# Reshaping a minibinder against NifU

The surface covered by this binder lies on the nitrogen fixation protein NifU from Mycoplasmopsis synoviae. It comprises a helix bearing both charged and hydrophobic side chains, together with neighboring loops, strands and helical segments. The binder, a largely helical protein of 94 residues, lay across it with its second and third helices.

Target sequence: MLKVIMEFDKDKARKIIMDHYVNPRHFDKNILEKNVFYNNTCSDKLVVNATIEDKKLKDIKHYTQGCLICASSASIFIDQIQNKNLSEAFEINNLYKKLLDKNLLSDSELEKLGNLWVFFNTKNHFNRLQCALMISKYIEKLEDESK

Starting binder: NKEEEEEEEEEEREYEYLDDEDHEEILDMLEEFEKSFDSMSDEEQEEILDLMEKVMKKVMEHVKSHNSEFMKRLKRIHDRLKELYEKQKRRKRQ

Structure prediction before any mutation:
Amino acid sequence: MLKVIMEFDKDKARKIIMDHYVNPRHFDKNILEKNVFYNNTCSDKLVVNATIEDKKLKDIKHYTQGCLICASSASIFIDQIQNKNLSEAFEINNLYKKLLDKNLLSDSELEKLGNLWVFFNTKNHFNRLQCALMISKYIEKLEDESK
Amino acid sequence: NKEEEEEEEEEEREYEYLDDEDHEEILDMLEEFEKSFDSMSDEEQEEILDLMEKVMKKVMEHVKSHNSEFMKRLKRIHDRLKELYEKQKRRKRQ
Repeated sequence: MLKVIMEFDKDKARKIIMDHYVNPRHFDKNILEKNVFYNNTCSDKLVVNATIEDKKLKDIKHYTQGCLICASSASIFIDQIQNKNLSEAFEINNLYKKLLDKNLLSDSELEKLGNLWVFFNTKNHFNRLQCALMISKYIEKLEDESK
Repeated sequence: NKEEEEEEEEEEREYEYLDDEDHEEILDMLEEFEKSFDSMSDEEQEEILDLMEKVMKKVMEHVKSHNSEFMKRLKRIHDRLKELYEKQKRRKRQ
């Protein structure tokens, strides 16, 4: 059932990607450049700021200048982790990287990804893995700082 | 040297962030929305029309395209969008 739904959901994935590209969530064009990430293989720029209270991610904002995948993945990812614990964000990032590597995920793991499932087939149509992983750089920075 | 730095910054603001592959994928997605339009519910049609308009606007604002085939496809979809709006209006009135 889920496998059939995902096969038929390619158009739904494209709709979600385009929606986040043109209506980015938690986007701030005047964001303070405290956490800045670049992708040297394309001209992508990502800025992300968040308030962390009691190990929860609060009020995450971002700014992107970049390709379709960089902009949409940042928006979708940030929307998914808003108000979650750091440990949940780290788990979501690990599952996201597994998805991009074409690893099979359980139904419960896919549920945790929320709308990030839309990038399942991106590798077959885009050679844009680094664009999709820009937001992961921020999460990895947070994980390193929490050690 | 300050005037040279300011001119470089203005040129960077005009830098196009979408390459030819991004443009092709955007057009393919818009064309797929067009193909499936008639099978959508009235609510889905309203949502898709709004989305297509926003995508077209954003692409047109940031493209410095020299690819005449891309621009022909983009113009065709732009003209088609007007027809889809009118089609949706008639469908809702019935």

All structures and outcomes here were computed, and none was confirmed by experiment. Each design mutated the running best, initially the starting binder, and was compared with it.

## 1. Glu25Lys, Ile26Leu and Val55Glu

Binder Glu25 grazed target Leu68, Ile26 rested on target Met18, and Val55 touched both Met18 and Val22. With these mutations, predicted binding dropped sharply. The model could not place the variant reliably. A charge at position 55, against two hydrophobic residues, was a plausible cause, though not an isolated one.

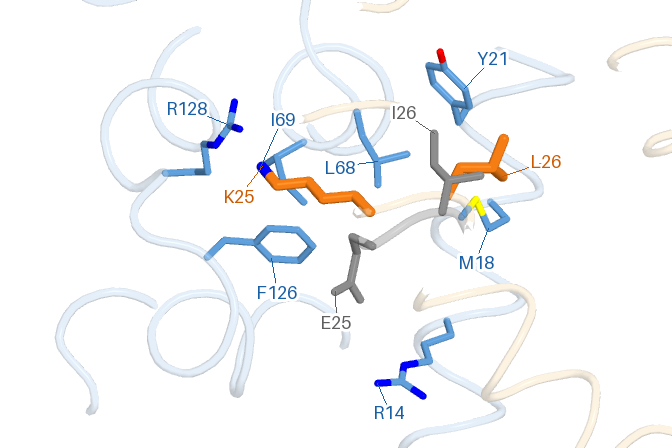
Glu25Lys and Ile26Leu laid onto the earlier pose, with old side chains gray, new ones orange, and target residues, including Met18 and Leu68, blue. Here and below, any dashes link polar atoms that lie close in one sampled model; the description keeps to bonds found in a majority of the models.

## 2. Glu25Tyr, Ile26Asp and Lys58Leu

Besides positions 25 and 26, this design changed binder Lys58, which lay against target Tyr21 and Val22 and hydrogen-bonded to the Tyr21 backbone. In the prediction, it badly underperformed the running best. No dependable pose emerged, but aspartate may have been poorly suited to a site beside target Met18.

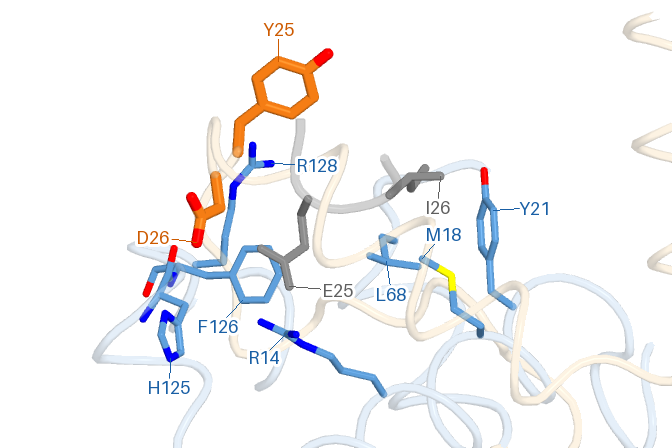
Glu25Tyr and Ile26Asp laid onto the earlier pose, near target Met18 and Leu68.

## 3. Asp19Glu, Glu25Trp and Met29Lys

Binder Asp19 formed a salt bridge with target Arg128, Glu25 skimmed Leu68, and Met29 lay on Arg14 and Met18. This variant's computed binding was weaker than that of the running best. Its placement was uncertain, though lysine at 29 could have been repelled by target Arg14.

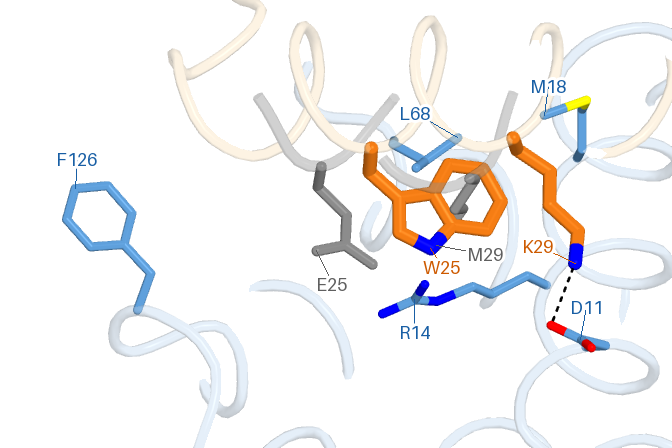
Met29Lys and Glu25Trp with target Arg14, Met18 and Leu68.

## 4. Glu21Tyr, Asp22Ile and Glu32Trp

Binder Glu21 and Asp22 both paired with target Arg128, and Asp22 also touched Cys67. Binder Glu32 sat near the like charge of target Asp11. The mutations were expected to lower affinity.

In a shifted pose, the new tyrosine hydrogen-bonded to target His125, the isoleucine touched Cys67, and the tryptophan met Asp11 and Arg14. These contacts apparently did not make up for losing both salt bridges.

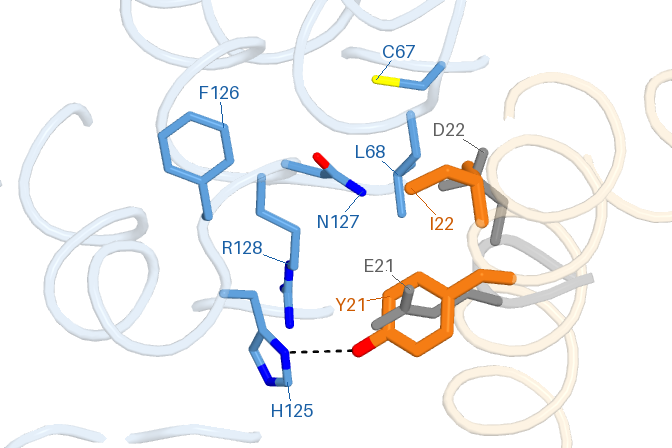
Glu21Tyr and Asp22Ile with target Cys67, His125 and Arg128.

## 5. Glu21Tyr, Asp22Met and Met29Lys

This design replaced the same two acidic partners of target Arg128, plus the binder methionine covering Arg14 and Met18. The prediction was strongly unfavorable. Without a trustworthy pose, the cause stayed open, although lost salt bridges and a lysine near target Arg14 were both candidates.

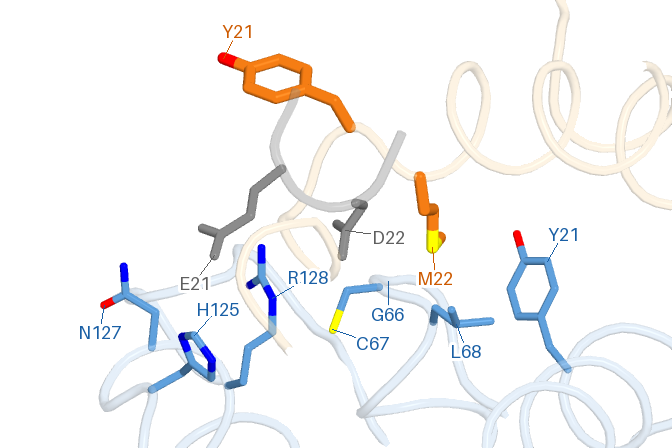
Asp22Met and Glu21Tyr with target Cys67, His125 and Arg128.

## 6. Ile48Pro and Leu51His

In the binder's third helix, Ile48 leaned on target Lys15, while Leu51 spanned Lys15, Met18 and Asp19. With proline and histidine in place, modelled binding was far weaker than for the running best. The complex could not be modelled with confidence. Proline may have disrupted the helix, and histidine may have fitted the aliphatic site poorly.

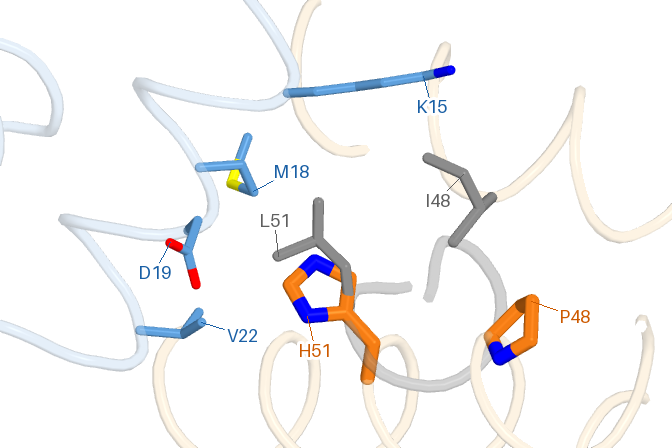
Leu51His and Ile48Pro with target Lys15, Met18 and Asp19.

## 7. Arg13Gln and Glu25Met

Binder Arg13 had no lasting target contact, and Glu25 only brushed target Leu68. Predicted binding rose, and this design became the running best.

Gln13 stayed clear of the target, but Met25 settled against target Leu68 and Ile69. A flexible, nonpolar chain on that hydrophobic pair probably explained the gain, which came despite binder Lys58 losing its hydrogen bond.

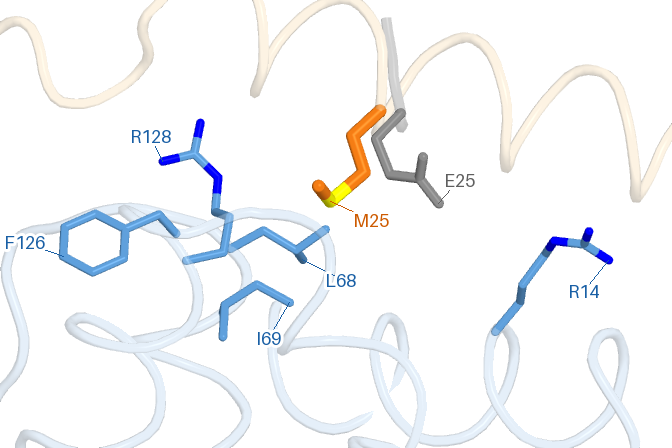
Glu25Met with target Leu68, Ile69 and Arg128.

## 8. Ile26Thr, Leu74Met and Tyr85Arg

Binder Ile26 touched target Met18, whereas Leu74 and Tyr85, in the fourth helix, had no steady partners. The variant outperformed the running best in the prediction, and all three mutations were kept.

Thr26 only grazed target Leu68, and the other two remained out of contact. As the pose shifted, binder Met25 reached target Arg128, Phe33 reached Asp11, and Val55 reached Tyr21, while binder Tyr17 left Gln65 and Gly66. This reseating may have helped, but no single mutation could be credited.

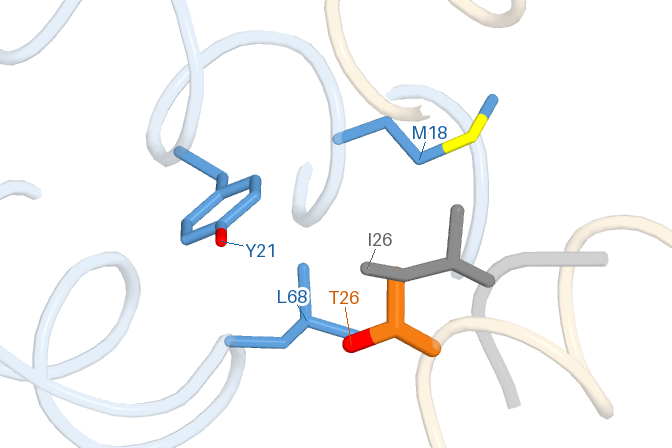
Ile26Thr with target Met18, Tyr21 and Leu68.

## 9. Glu32Asp, Phe33Asp and Lys54Tyr

Binder Glu32 now formed a salt bridge with target Arg14, Phe33 covered Asp11, Arg14, Lys15 and Met18, and Lys54 touched Val22. This variant's computed binding was far weaker than that of the running best.

The binder moved: Asp32 paired with target Lys10, both aspartates made backbone hydrogen bonds with Arg14, and Tyr54 stayed on Val22. Losing the broad nonpolar cover at position 33 was a likely cost.

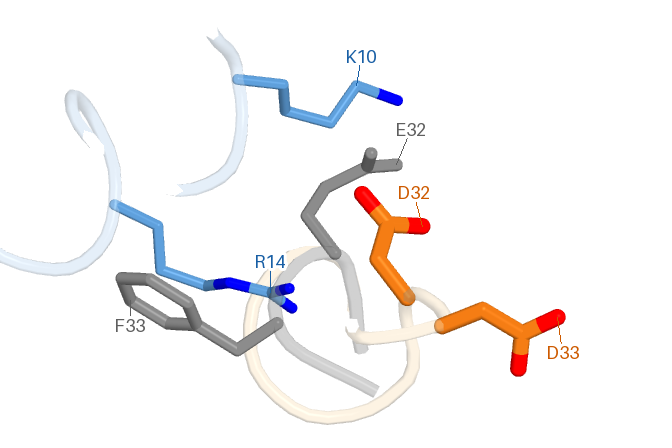
Phe33Asp and Glu32Asp near target Lys10 and Arg14, with the old binder laid onto the new pose.

## 10. Met52Leu

Binder Met52 made only glancing contact with target Met18. Leucine was expected to leave affinity essentially intact, and it was not kept. It sat more fully against Met18, but exchanging similar hydrophobic residues apparently added little.

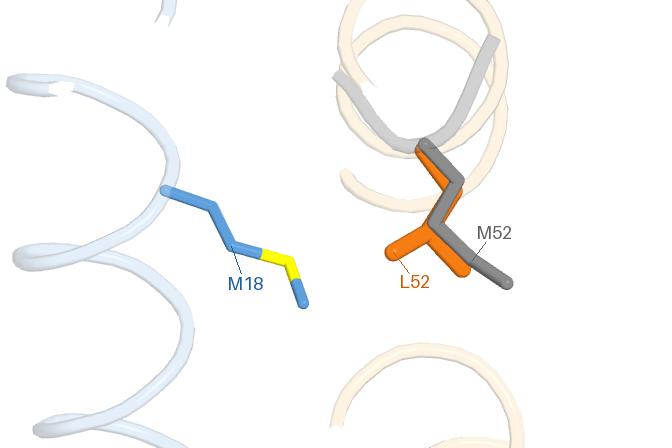
Met52Leu with target Met18.

## 11. Glu16Tyr

Glu16, in a binder loop, had no steady target partner. The prediction for tyrosine was favorable, making this the new running best.

The ring lay against target Gln65, which binder Tyr17 had left earlier. The pose also adjusted, adding contacts from binder Glu21 to target Arg128, Glu47 to Lys15, and Lys58 to Val22. This lone mutation earned the credit, plausibly by anchoring the loop with a broad aromatic face.

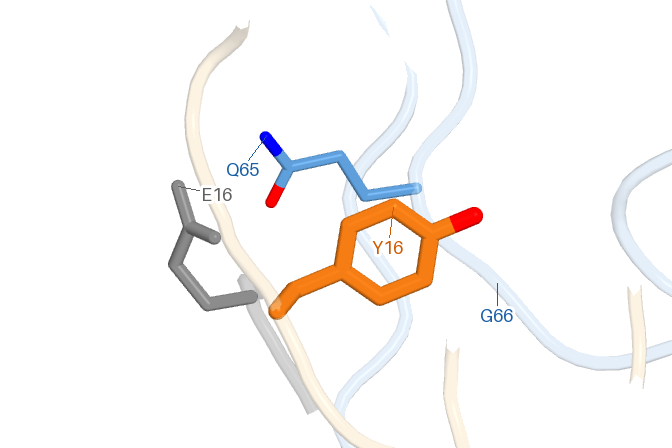
Glu16Tyr with target Gln65 and Gly66.

## 12. Glu21Asn and Leu51Tyr

Binder Glu21 made a backbone hydrogen bond with target Arg128, and Leu51 still spanned Lys15, Met18 and Asp19. With both mutations in place, modelled binding was much weaker than for the running best.

Asn21 had no stable contact. Tyr51 hydrogen-bonded to target Asp19 and touched Met18 and Val22, but left Lys15. The pose shifted, and binder Tyr16, Met29 and Glu47 each lost a contact, suggesting that the ring was too bulky, though Asn21 may have contributed.

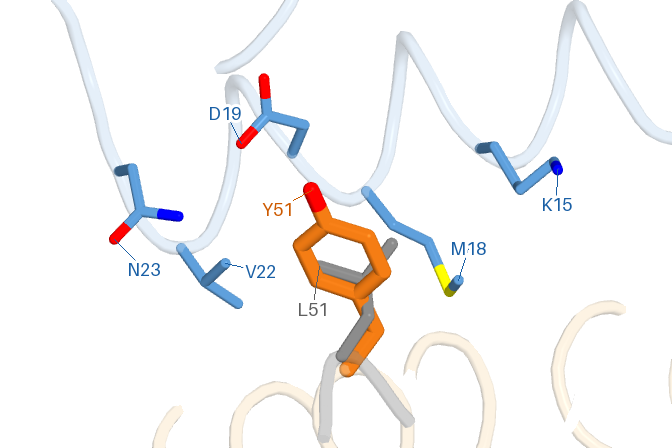
Leu51Tyr with target Lys15, Met18, Asp19 and Val22.

## 13. Phe33Met

Binder Phe33 lay across target Asp11, Arg14, Lys15 and Met18. Given methionine there, predicted binding stayed level, and the running best was unchanged. Met33 retained only Arg14 and Met18, and binder Met52 closed in on Met18. Nonpolar cover thus seemed to matter more than the ring itself.

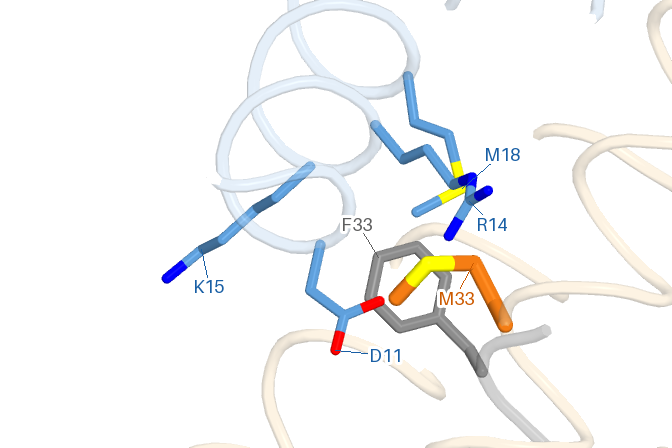
Phe33Met with target Asp11, Arg14, Lys15 and Met18.

## 14. Asp22Gln, Phe33Met and Leu51Ile

Binder Asp22 by now only skirted target Cys42, Cys67 and Arg128, while Phe33 and Leu51 flanked target Met18. The variant was computed to outperform the running best and replaced it.

Gln22 hydrogen-bonded to target Asp44 and the backbone of Cys42. Ile51 kept leucine's partners, and Met33 again touched Arg14 and Met18. Since Phe33Met alone had been neutral, the longer, uncharged hydrogen-bond donor at 22 was the likeliest contributor, although it was never tested separately.

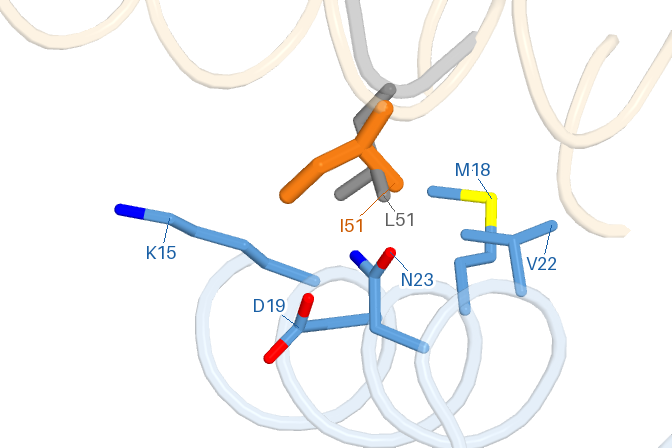
Leu51Ile with target Lys15, Met18 and Asp19.

## 15. Asp28Glu, Ile48Thr and Asp79Lys

Binder Asp28 and Asp79 had no steady target contacts, while Ile48 rested on target Lys15. This variant's predicted binding was weaker than that of the running best.

Glu28 gained a salt bridge to target Arg128, and Lys79 stayed out of contact. Thr48 scarcely reached Lys15, and binder Ser36, Glu47 and Ile51 each lost a contact. Looser packing along the target helix may have outweighed the new bridge.

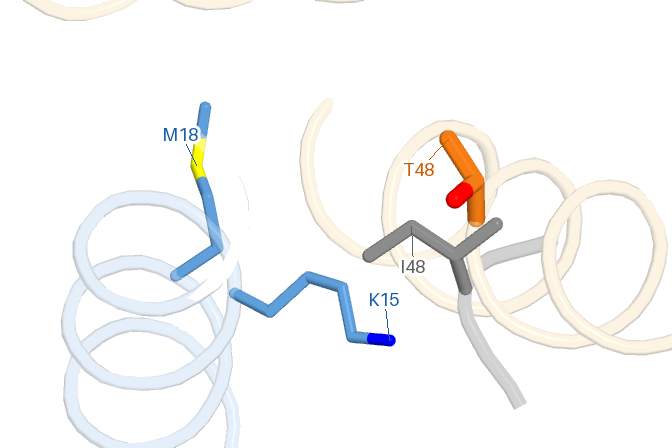
Ile48Thr with target Lys15 and Met18.

## 16. Glu12Lys

Glu12, in the binder's first helix, had no lasting contact with the target. Reversing its charge was expected to leave affinity about the same, and the mutation was dropped. The lysine likewise found no partner.

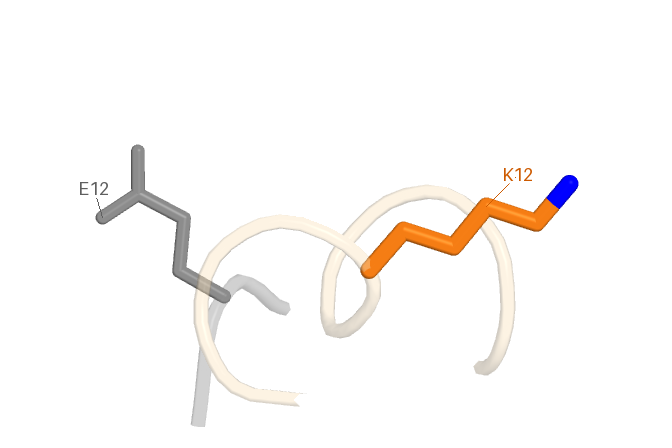
Glu12Lys, with the old binder laid onto the new pose and no target residue near enough to draw.

## 17. Glu11Lys

Neighboring binder Glu11 also lay off the interface. Lysine had no appreciable predicted effect and was not kept. It too stayed clear of the target, presumably too distant for its charge to matter.

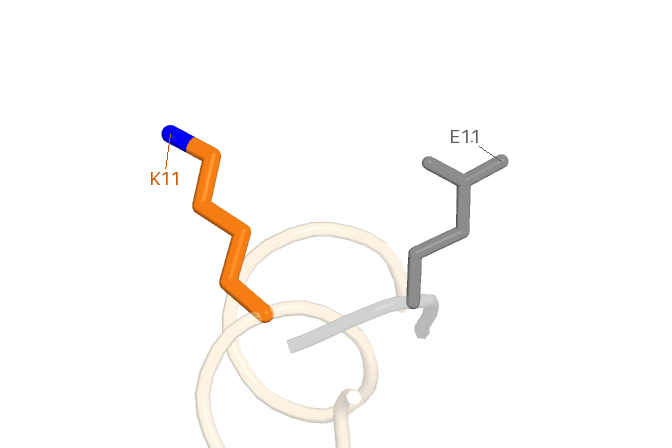
Glu11Lys, with the old binder laid onto the new pose and no target residue within drawing range.

## What this target wants from a binder

Design 14 was the overall best, with a confidently modelled interface and far stronger predicted binding than the start. It carried Arg13Gln, Glu16Tyr, Asp22Gln, Glu25Met, Ile26Thr, Phe33Met, Leu51Ile, Leu74Met and Tyr85Arg.

Final binder: NKEEEEEEEEEEQEYYYLDDEQHEMTLDMLEEMEKSFDSMSDEEQEEILDIMEKVMKKVMEHVKSHNSEFMKRMKRIHDRLKELREKQKRRKRQ

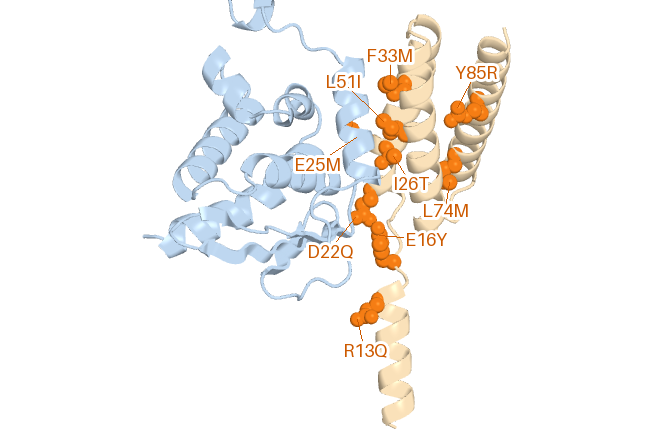
The final complex, with the target pale blue, the binder pale orange, and side chains differing from the start as orange spheres.

The predictions favored nonpolar side chains around target Met18: methionine at binder position 29, methionine or phenylalanine at 33, leucine or isoleucine at 51, methionine or leucine at 52, and valine at 55. Binder Ile48 covered target Lys15, Glu32 and Glu47 paired with target Arg14 and Lys15, and Lys54 and Lys58 lay along target Val22.

Beyond that core, the predictions favored tyrosine at binder position 16 against target Gln65. With less certain individual credit, they favored methionine at 25 on target Leu68 and Ile69, and glutamine at 22 beside target Cys42 and Asp44.

The changes to avoid, all inferred from combined mutations, were charges at binder positions 26, 29, 33 or 55, rings at 51, and proline or threonine at 48. A new salt bridge or hydrogen bond did not rescue predicted binding when packing along the target helix was lost.